Student: The target is the copper binding periplasmic protein CusF from Leptothrix ochracea: MLTPISPILRRALALTSLACTAFITLGTAVSAHAEPVKGEVIKVMASQQKLTLRHEAIPSLDMPPMTMNYRVAKPELLSSVKAGDKVIFEAEDRQGNFIVTQLKVQP

The starting minibinder is: PEYYYYYFEAEDKDGDVDEYSFYTSDREERERALRAAARRMANLFNNDDDDDDDSPYFRFYGEGDDADDIRDFILEYIRRRRQ

Backbone model:
Amino acid sequence: MLTPISPILRRALALTSLACTAFITLGTAVSAHAEPVKGEVIKVMASQQKLTLRHEAIPSLDMPPMTMNYRVAKPELLSSVKAGDKVIFEAEDRQGNFIVTQLKVQP
Amino acid sequence: PEYYYYYFEAEDKDGDVDEYSFYTSDREERERALRAAARRMANLFNNDDDDDDDSPYFRFYGEGDDADDIRDFILEYIRRRRQ
């Protein structure tokens, strides 16, 4: 910040060129729903478009490690997985309806 | 560490069964997991407008000494949300 501004703002920027720091914490963290999470498929319920995932914490959904049924956004996501597979997935909470939007088997 | 295991099973009016399980040694993780389960149960109960029966059934199974208290918490959470 090199523009001349009031002395009060210059003191606020004594936290340095890191005026971007508040930026940085906001700008780098914001993939608002695209959080890859590691999990394991416990059960696939293709006729209901659901699967059971045992997964690591999902902070964006306020979830600790747990095992839970998820619905899938597209039936095709279930065709690539089976019980026992280690996966990486992304999920959303829609008013208590937890939806898997991305799902891939870990190599 | 001391772990508690909890299992919920809920069946909606269409016969679709949802299962939830978690275990944890941390009080804050337990509270978050219970809130996630309660959010899902409230969603199921909001969709229950059938004249068939009173409500979706759920089954609770816990290995901790506080299993009955946990069940009561979830029922009260759902009851408040249904109003």
């Amino acid at each position: 910040m090199l523009t001349p501004i009031s002395p009060i703002l210059r003191r606020a920027l004594a936290l340095t060129s890191l005026a971007c720091t508040a930026f940085i914490t906001l700008g780098t963290a914001v993939s608002a729903h695209a959080e890859p999470v590691k999990g394991e498929v416990i059960k696939v319920m293709a006729s209901q478009q659901k699967l059971t995932l045992r997964h690591e914490a999902i902070p964006s959904l306020d979830m600790p490690p747990m095992t839970m049924n998820y619905r899938v956004a597209k039936p095709e996501l279930l065709s690539s997985v089976k019980a026992g597979d280690k996966v990486i997935f992304e999920a959303e909470d829609r008013q208590g309806n937890f939806i898997v939007t991305q799902l891939k088997v870990q190599p | 560490p001391e772990y508690y295991y909890y299992y919920f099973e809920a069946e909606d009016k269409d016969g679709d069964v949802d299962e939830y399980s978690f275990y944890t040694s941390d009080r804050e993780e337990r509270e978050r997991a219970l809130r996630a389960a309660a959010r899902r149960m409230a969603n199921l109960f909001n969709n229950d407008d059938d004249d068939d029966d009173d409500s979706p059934y759920f089954r609770f199974y816990g290995e901790g000494d506080d299993a009955d208290d946990i069940r009561d918490f979830i029922l009260e959470y759902i009851r408040r949300r249904r109003q």

Tutor: Every structure and outcome here is a computed prediction, with no binding measured.

Student: Consider Glu29Leu + Arg40Lys in the binder. Does it raise, lower, or preserve predicted binding?

Tutor: Lowers it. In the binder's first helix, Glu29 rests against target Pro64, and Arg40 sits near the like-charged target Arg71. Lysine keeps that positive charge, so any repulsion probably remains. The variant cannot be placed reliably, leaving its contacts unknown.

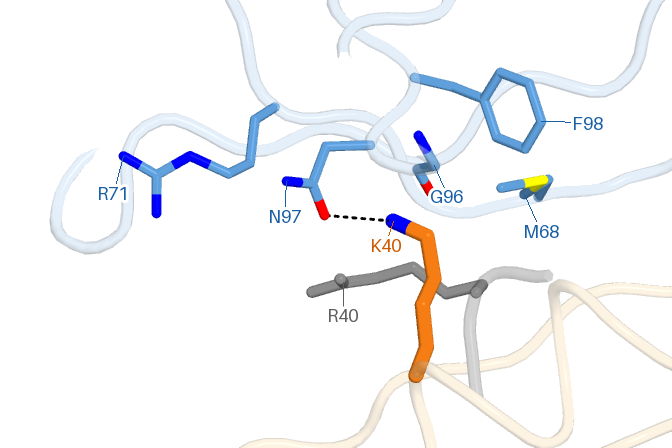
Arg40Lys near target Arg71 and Phe98, with old side chains gray, new ones orange and target residues blue. These views use one predicted model apiece and draw its polar contacts as dashes; only those that persist from model to model count as bonds in the text.

Student: Is the Arg32Asn + Asn43His variant predicted to strengthen or weaken binding?

Tutor: Predicted to weaken it. Binder Arg32 forms a salt bridge with target Asp62, which neutral asparagine cannot do. Binder Asn43 hydrogen-bonds to the backbone of target Gln95, where histidine may fit less well. With no dependable pose, either edit could be responsible.

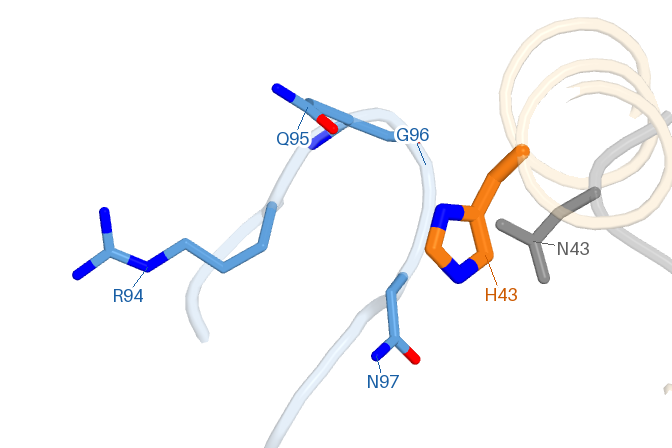
Asn43His beside target Gln95 and Gly96.

Student: Does Phe22Arg + Tyr23Lys weaken the interaction?

Tutor: Yes, in the prediction, and the docking becomes uncertain. On the binder's second strand, Phe22 lies against target Met66, while Tyr23 has no lasting contact. A charged group plausibly suits that greasy methionine less than a ring does.

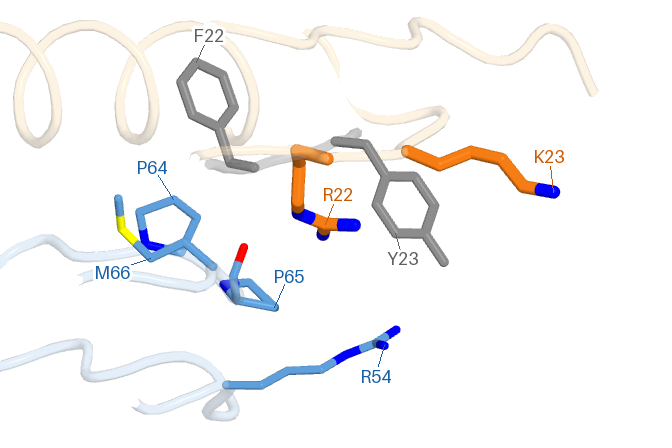
Phe22Arg + Tyr23Lys with target Arg54, Pro64 and Met66.

Student: What does Tyr23Trp + Ala33Glu do to predicted binding?

Tutor: Lowers it sharply, with no clear placement. Binder Ala33 nestles against target Pro64 and Met66, so glutamate may force bulk and charge into a snug nonpolar spot. The tryptophan could also contribute.

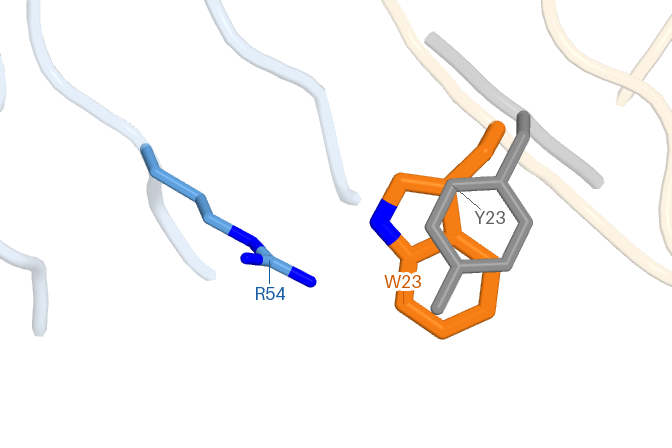
Tyr23Trp near target Arg54, overlaid on the parent's pose.

Student: Is Asp18Thr + Glu19Asp + Glu29Met predicted to strengthen or weaken binding?

Tutor: To weaken it greatly, leaving the pose unresolved. Threonine cannot keep binder Asp18's salt bridge to target Lys50. Binder Glu19 pairs backbone to backbone with target Asn69, and aspartate generally favors strands less. The binder's contact with target Pro64 may change too.

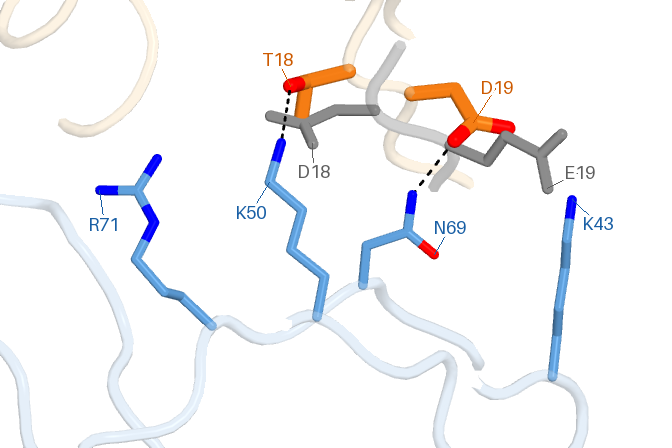
Asp18Thr + Glu19Asp with target Lys50, Asn69 and Arg71.

Student: Does Asp18Glu + Arg39Phe weaken the interaction?

Tutor: Yes, the predicted loss is large, and no trustworthy complex emerges. Binder Arg39 forms a salt bridge with target Asp93 and a hydrogen bond to target Leu61's backbone. A phenyl ring can make neither. Glutamate at binder position 18 keeps the charge but alters its reach.

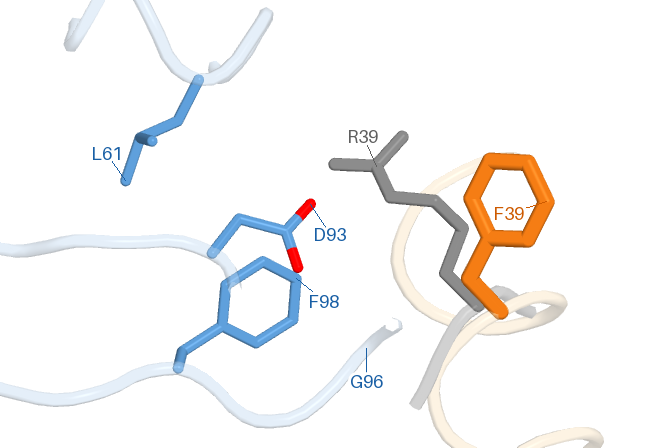
Arg39Phe near target Leu61 and Asp93, overlaid on the parent's pose.

Student: Consider Asp16Leu + Arg39Lys. Is predicted binding raised, lowered, or preserved?

Tutor: Lowered, without a settled pose. Binder Asp16 only grazes target Gln48 and Lys50, though leucine removes a complementary charge there. Lysine at binder position 39 stays positive but may not reach both partners as arginine's broad tip does.

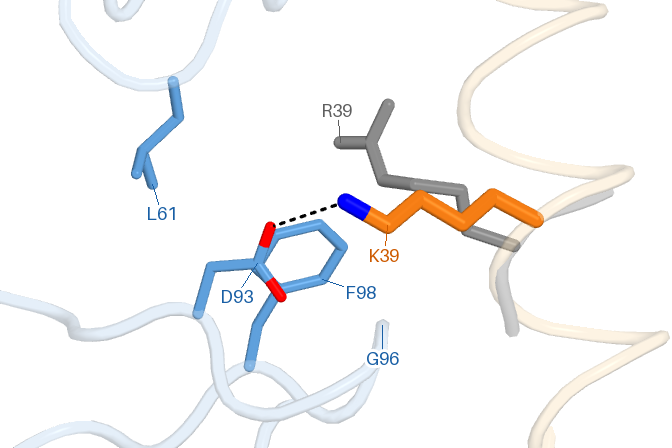
Arg39Lys with target Leu61 and Asp93.

Student: Is Ser21Arg + Ala36Thr predicted to strengthen or weaken binding?

Tutor: Predicted to strengthen it, and this becomes the parent sequence. Binder Ala36 touches only target Met63, whereas Thr36 also reaches target Met66, Met68 and Phe98, apparently filling a nonpolar hollow. Binder Arg21 keeps serine's backbone pairing with target Thr67, and binder Asp18 gains a salt bridge to target Arg71. Neither edit is isolated, so neither gets sole credit.

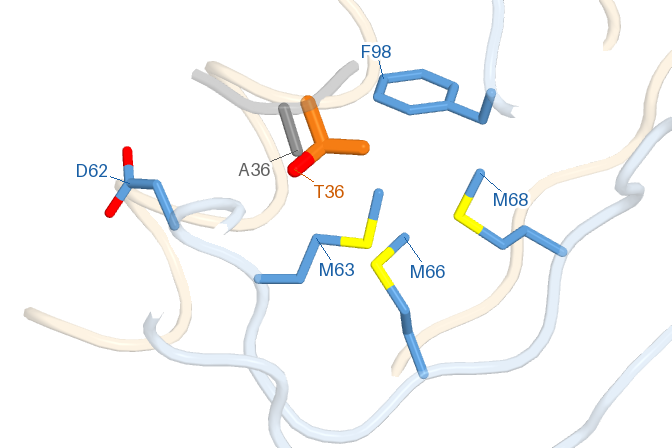
Ala36Thr among target Met63, Met66, Met68 and Phe98, with the old binder overlaid on the new pose.

Student: Does Tyr20Phe + Met41Leu weaken the interaction?

Tutor: No, it is predicted to be essentially unaffected, so the parent sequence stays. Binder Tyr20 touches target Met66 and Met68, Phe20 only Met68, and position 41 has no persistent contact either way. Binder Arg40 gains packing against target Phe98, while binder Asp18 loses target Asn69 and Arg71. These shifts may offset each other.

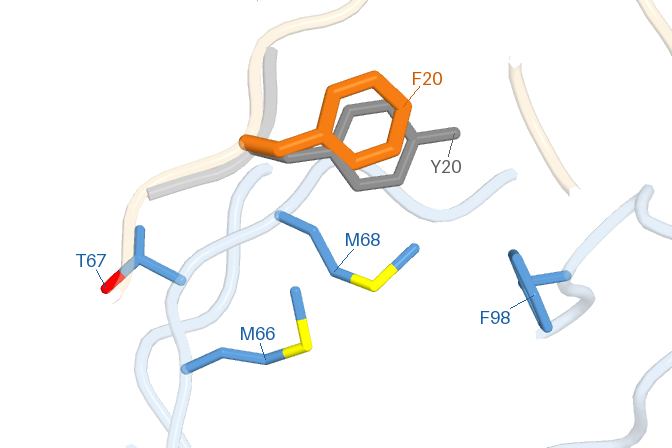
Tyr20Phe beside target Met66 and Met68.

Student: How does Arg21Thr + Thr36Met affect predicted binding?

Tutor: Lowers it substantially, and the placement becomes unreliable. The hollow around binder Thr36 may be too shallow for methionine. Threonine at binder position 21 could still pair through its backbone, but the effect of losing arginine is unknown.

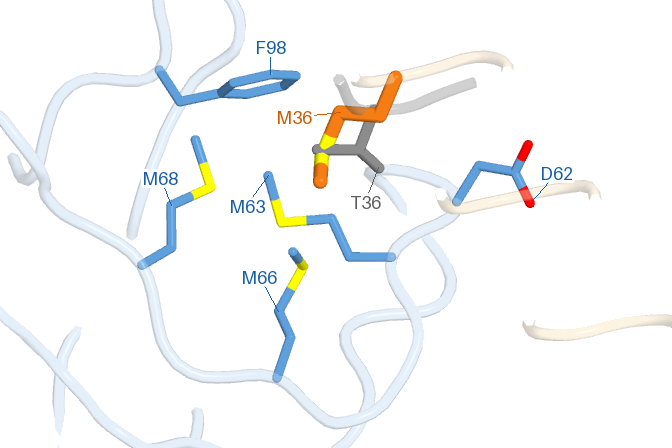
Thr36Met among target Met63, Met66, Met68 and Phe98.

Student: Is Glu19Asp + Phe22His expected to strengthen or weaken binding?

Tutor: To weaken it greatly, with no convincing pose. Histidine offers target Met66 a smaller, more polar ring. Glu19Asp again appears in a large loss, perhaps by unsettling the binder's strand pairing with target Asn69.

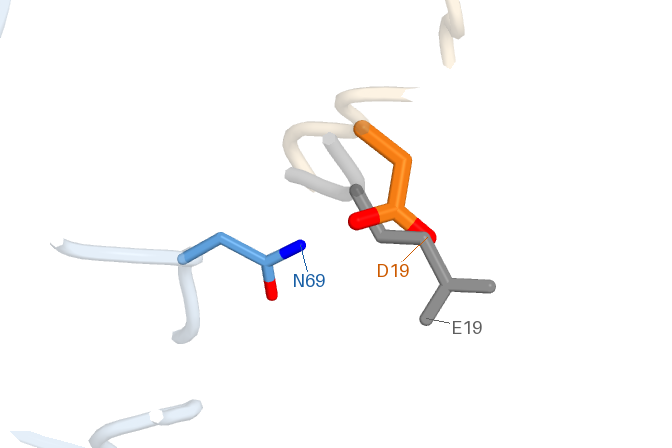
Glu19Asp beside target Asn69, overlaid on the parent's pose.

Student: Does Asp18Ser + Phe22Met + Arg27Gly weaken the interaction?

Tutor: Yes, severely in the prediction, and the docking is unclear. Serine forfeits binder Asp18's salt bridges to target Lys50 and Arg71, and methionine removes the flat ring facing target Met66. Binder Arg27 has no stable contact, but glycine may loosen its helix.

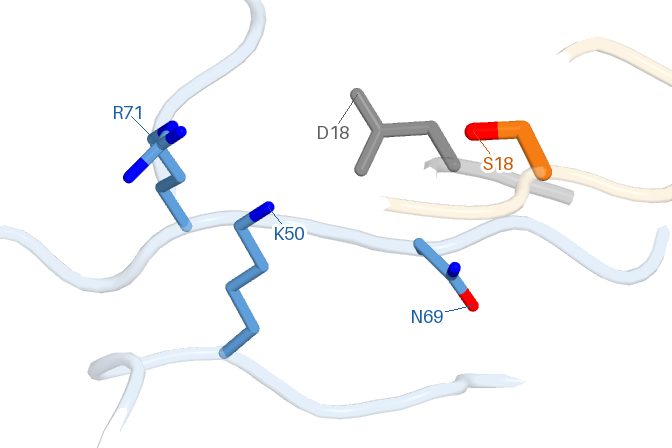
Asp18Ser with target Lys50, Asn69 and Arg71.

Student: Consider Glu29Leu + Asn43Tyr. Does it raise, lower, or preserve predicted binding?

Tutor: Lowers it steeply, leaving the arrangement in doubt. Binder Asn43 fits against the target's Gln95 and Gly96 loop, where a ring may be too bulky. Glu29Leu, facing target Pro64, is also suspect, having appeared in an earlier loss.

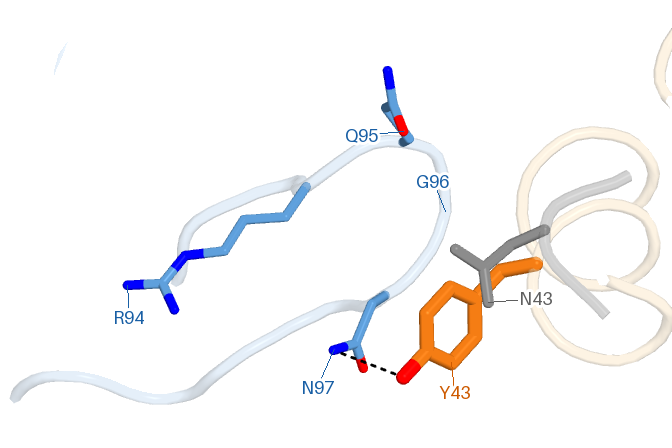
Asn43Tyr beside target Gln95 and Gly96.

Student: Is Tyr20Phe + Ala38Gly + Ala42Leu predicted to strengthen or weaken binding?

Tutor: Predicted to strengthen it, making this the parent sequence. Binder Phe20 touches target Met66 and Met68 just as tyrosine does, and binder helix positions 38 and 42 make no consistent contact before or after. The contacts don't explain the gain. Since Tyr20Phe also appears in a neutral variant, the helix edits may matter indirectly.

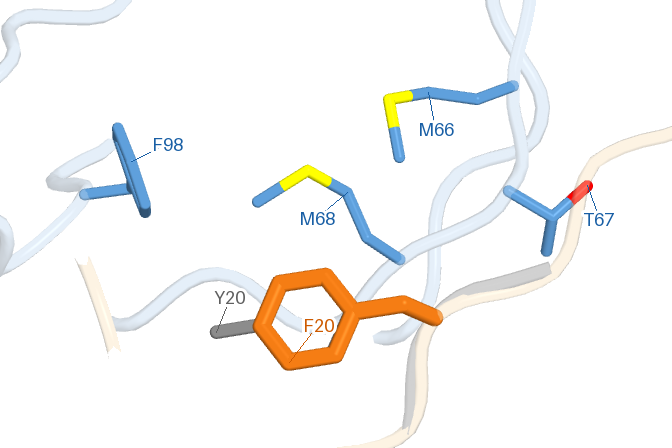
Tyr20Phe with target Met66, Met68 and Phe98.

Student: Does Ala33Gly + Arg39Asn + Asn43Glu weaken the interaction?

Tutor: Yes, a large drop is predicted, with no credible pose. Glycine removes the binder methyl touching target Pro64, and asparagine cannot form Arg39's salt bridge to target Asp93. Glutamate lacks the amide that binder Asn43 probably uses to bond to target Gln95.

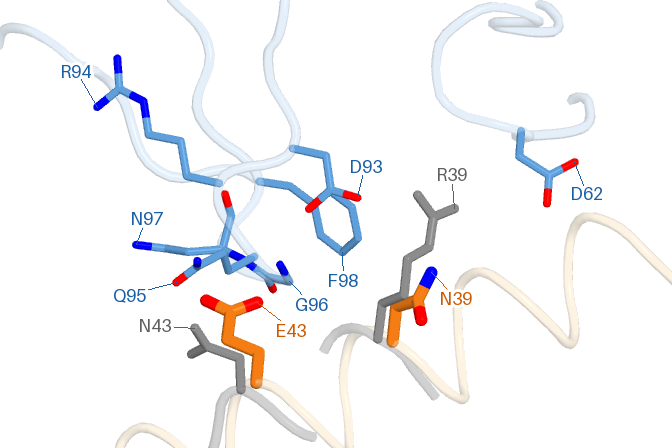
Arg39Asn + Asn43Glu near target Asp93, Gln95 and Gly96, overlaid on the parent's pose.

Student: What does Arg30Leu + Leu75Val do to predicted binding?

Tutor: Raises it greatly, and both edits are kept. Binder positions 30 and 75, in the first and second helices, have no regular target contact before or after. Binder Ala33 regains target Met66, while binder Arg39 loses its packing against target Phe98. Such small shifts hardly explain the gain, which might reflect better packing within the binder.

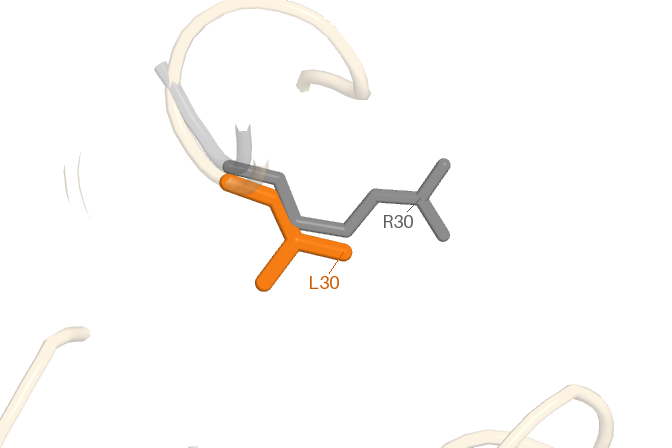
Arg30Leu, with no target residue near enough to draw.

Student: Which design is best overall?

Tutor: This last one, predicted to bind far better than the start, with a confidently modelled interface. It carries Tyr20Phe + Ser21Arg + Arg30Leu + Ala36Thr + Ala38Gly + Ala42Leu + Leu75Val: PEYYYYYFEAEDKDGDVDEFRFYTSDREELERALRTAGRRMLNLFNNDDDDDDDSPYFRFYGEGDDADDIRDFIVEYIRRRRQ

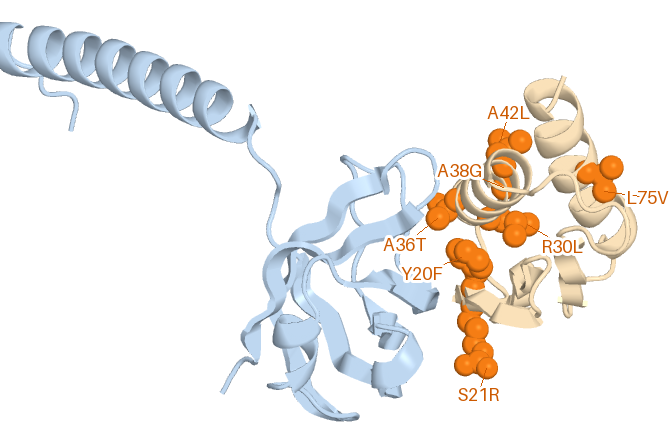
The final complex, with the target pale blue, the binder pale orange and changed side chains as orange spheres.

Student: What does this target want from a binder?

Tutor: The predictions favor a strand and a helix working together. On the binder's strand, Glu19 and Arg21 pair through their backbones with target Asn69 and Thr67. Acidic Asp16 and Asp18 meet target Lys50 and Arg71, and aromatic rings at binder positions 20 and 22 cover target Met66 and Met68.

On the binder's helix, they favor small Ala33 against target Pro64 and Met66, and compact Thr36 among the target's methionines and Phe98. Binder Arg39 bridges target Asp93 and the Leu61 backbone, binder Asn43 bonds to target Gln95, and a binder arginine, Arg35 in the final model, pairs with target Asp62.

They disfavor bulk at binder positions 33 and 36, shortening Glu19, and replacing Asp18, Phe22, Glu29, Arg39 or Asn43, though every variant combines edits, so these individual preferences are inferences. Positions away from the target also deserve attention, since a large predicted gain comes from editing only those.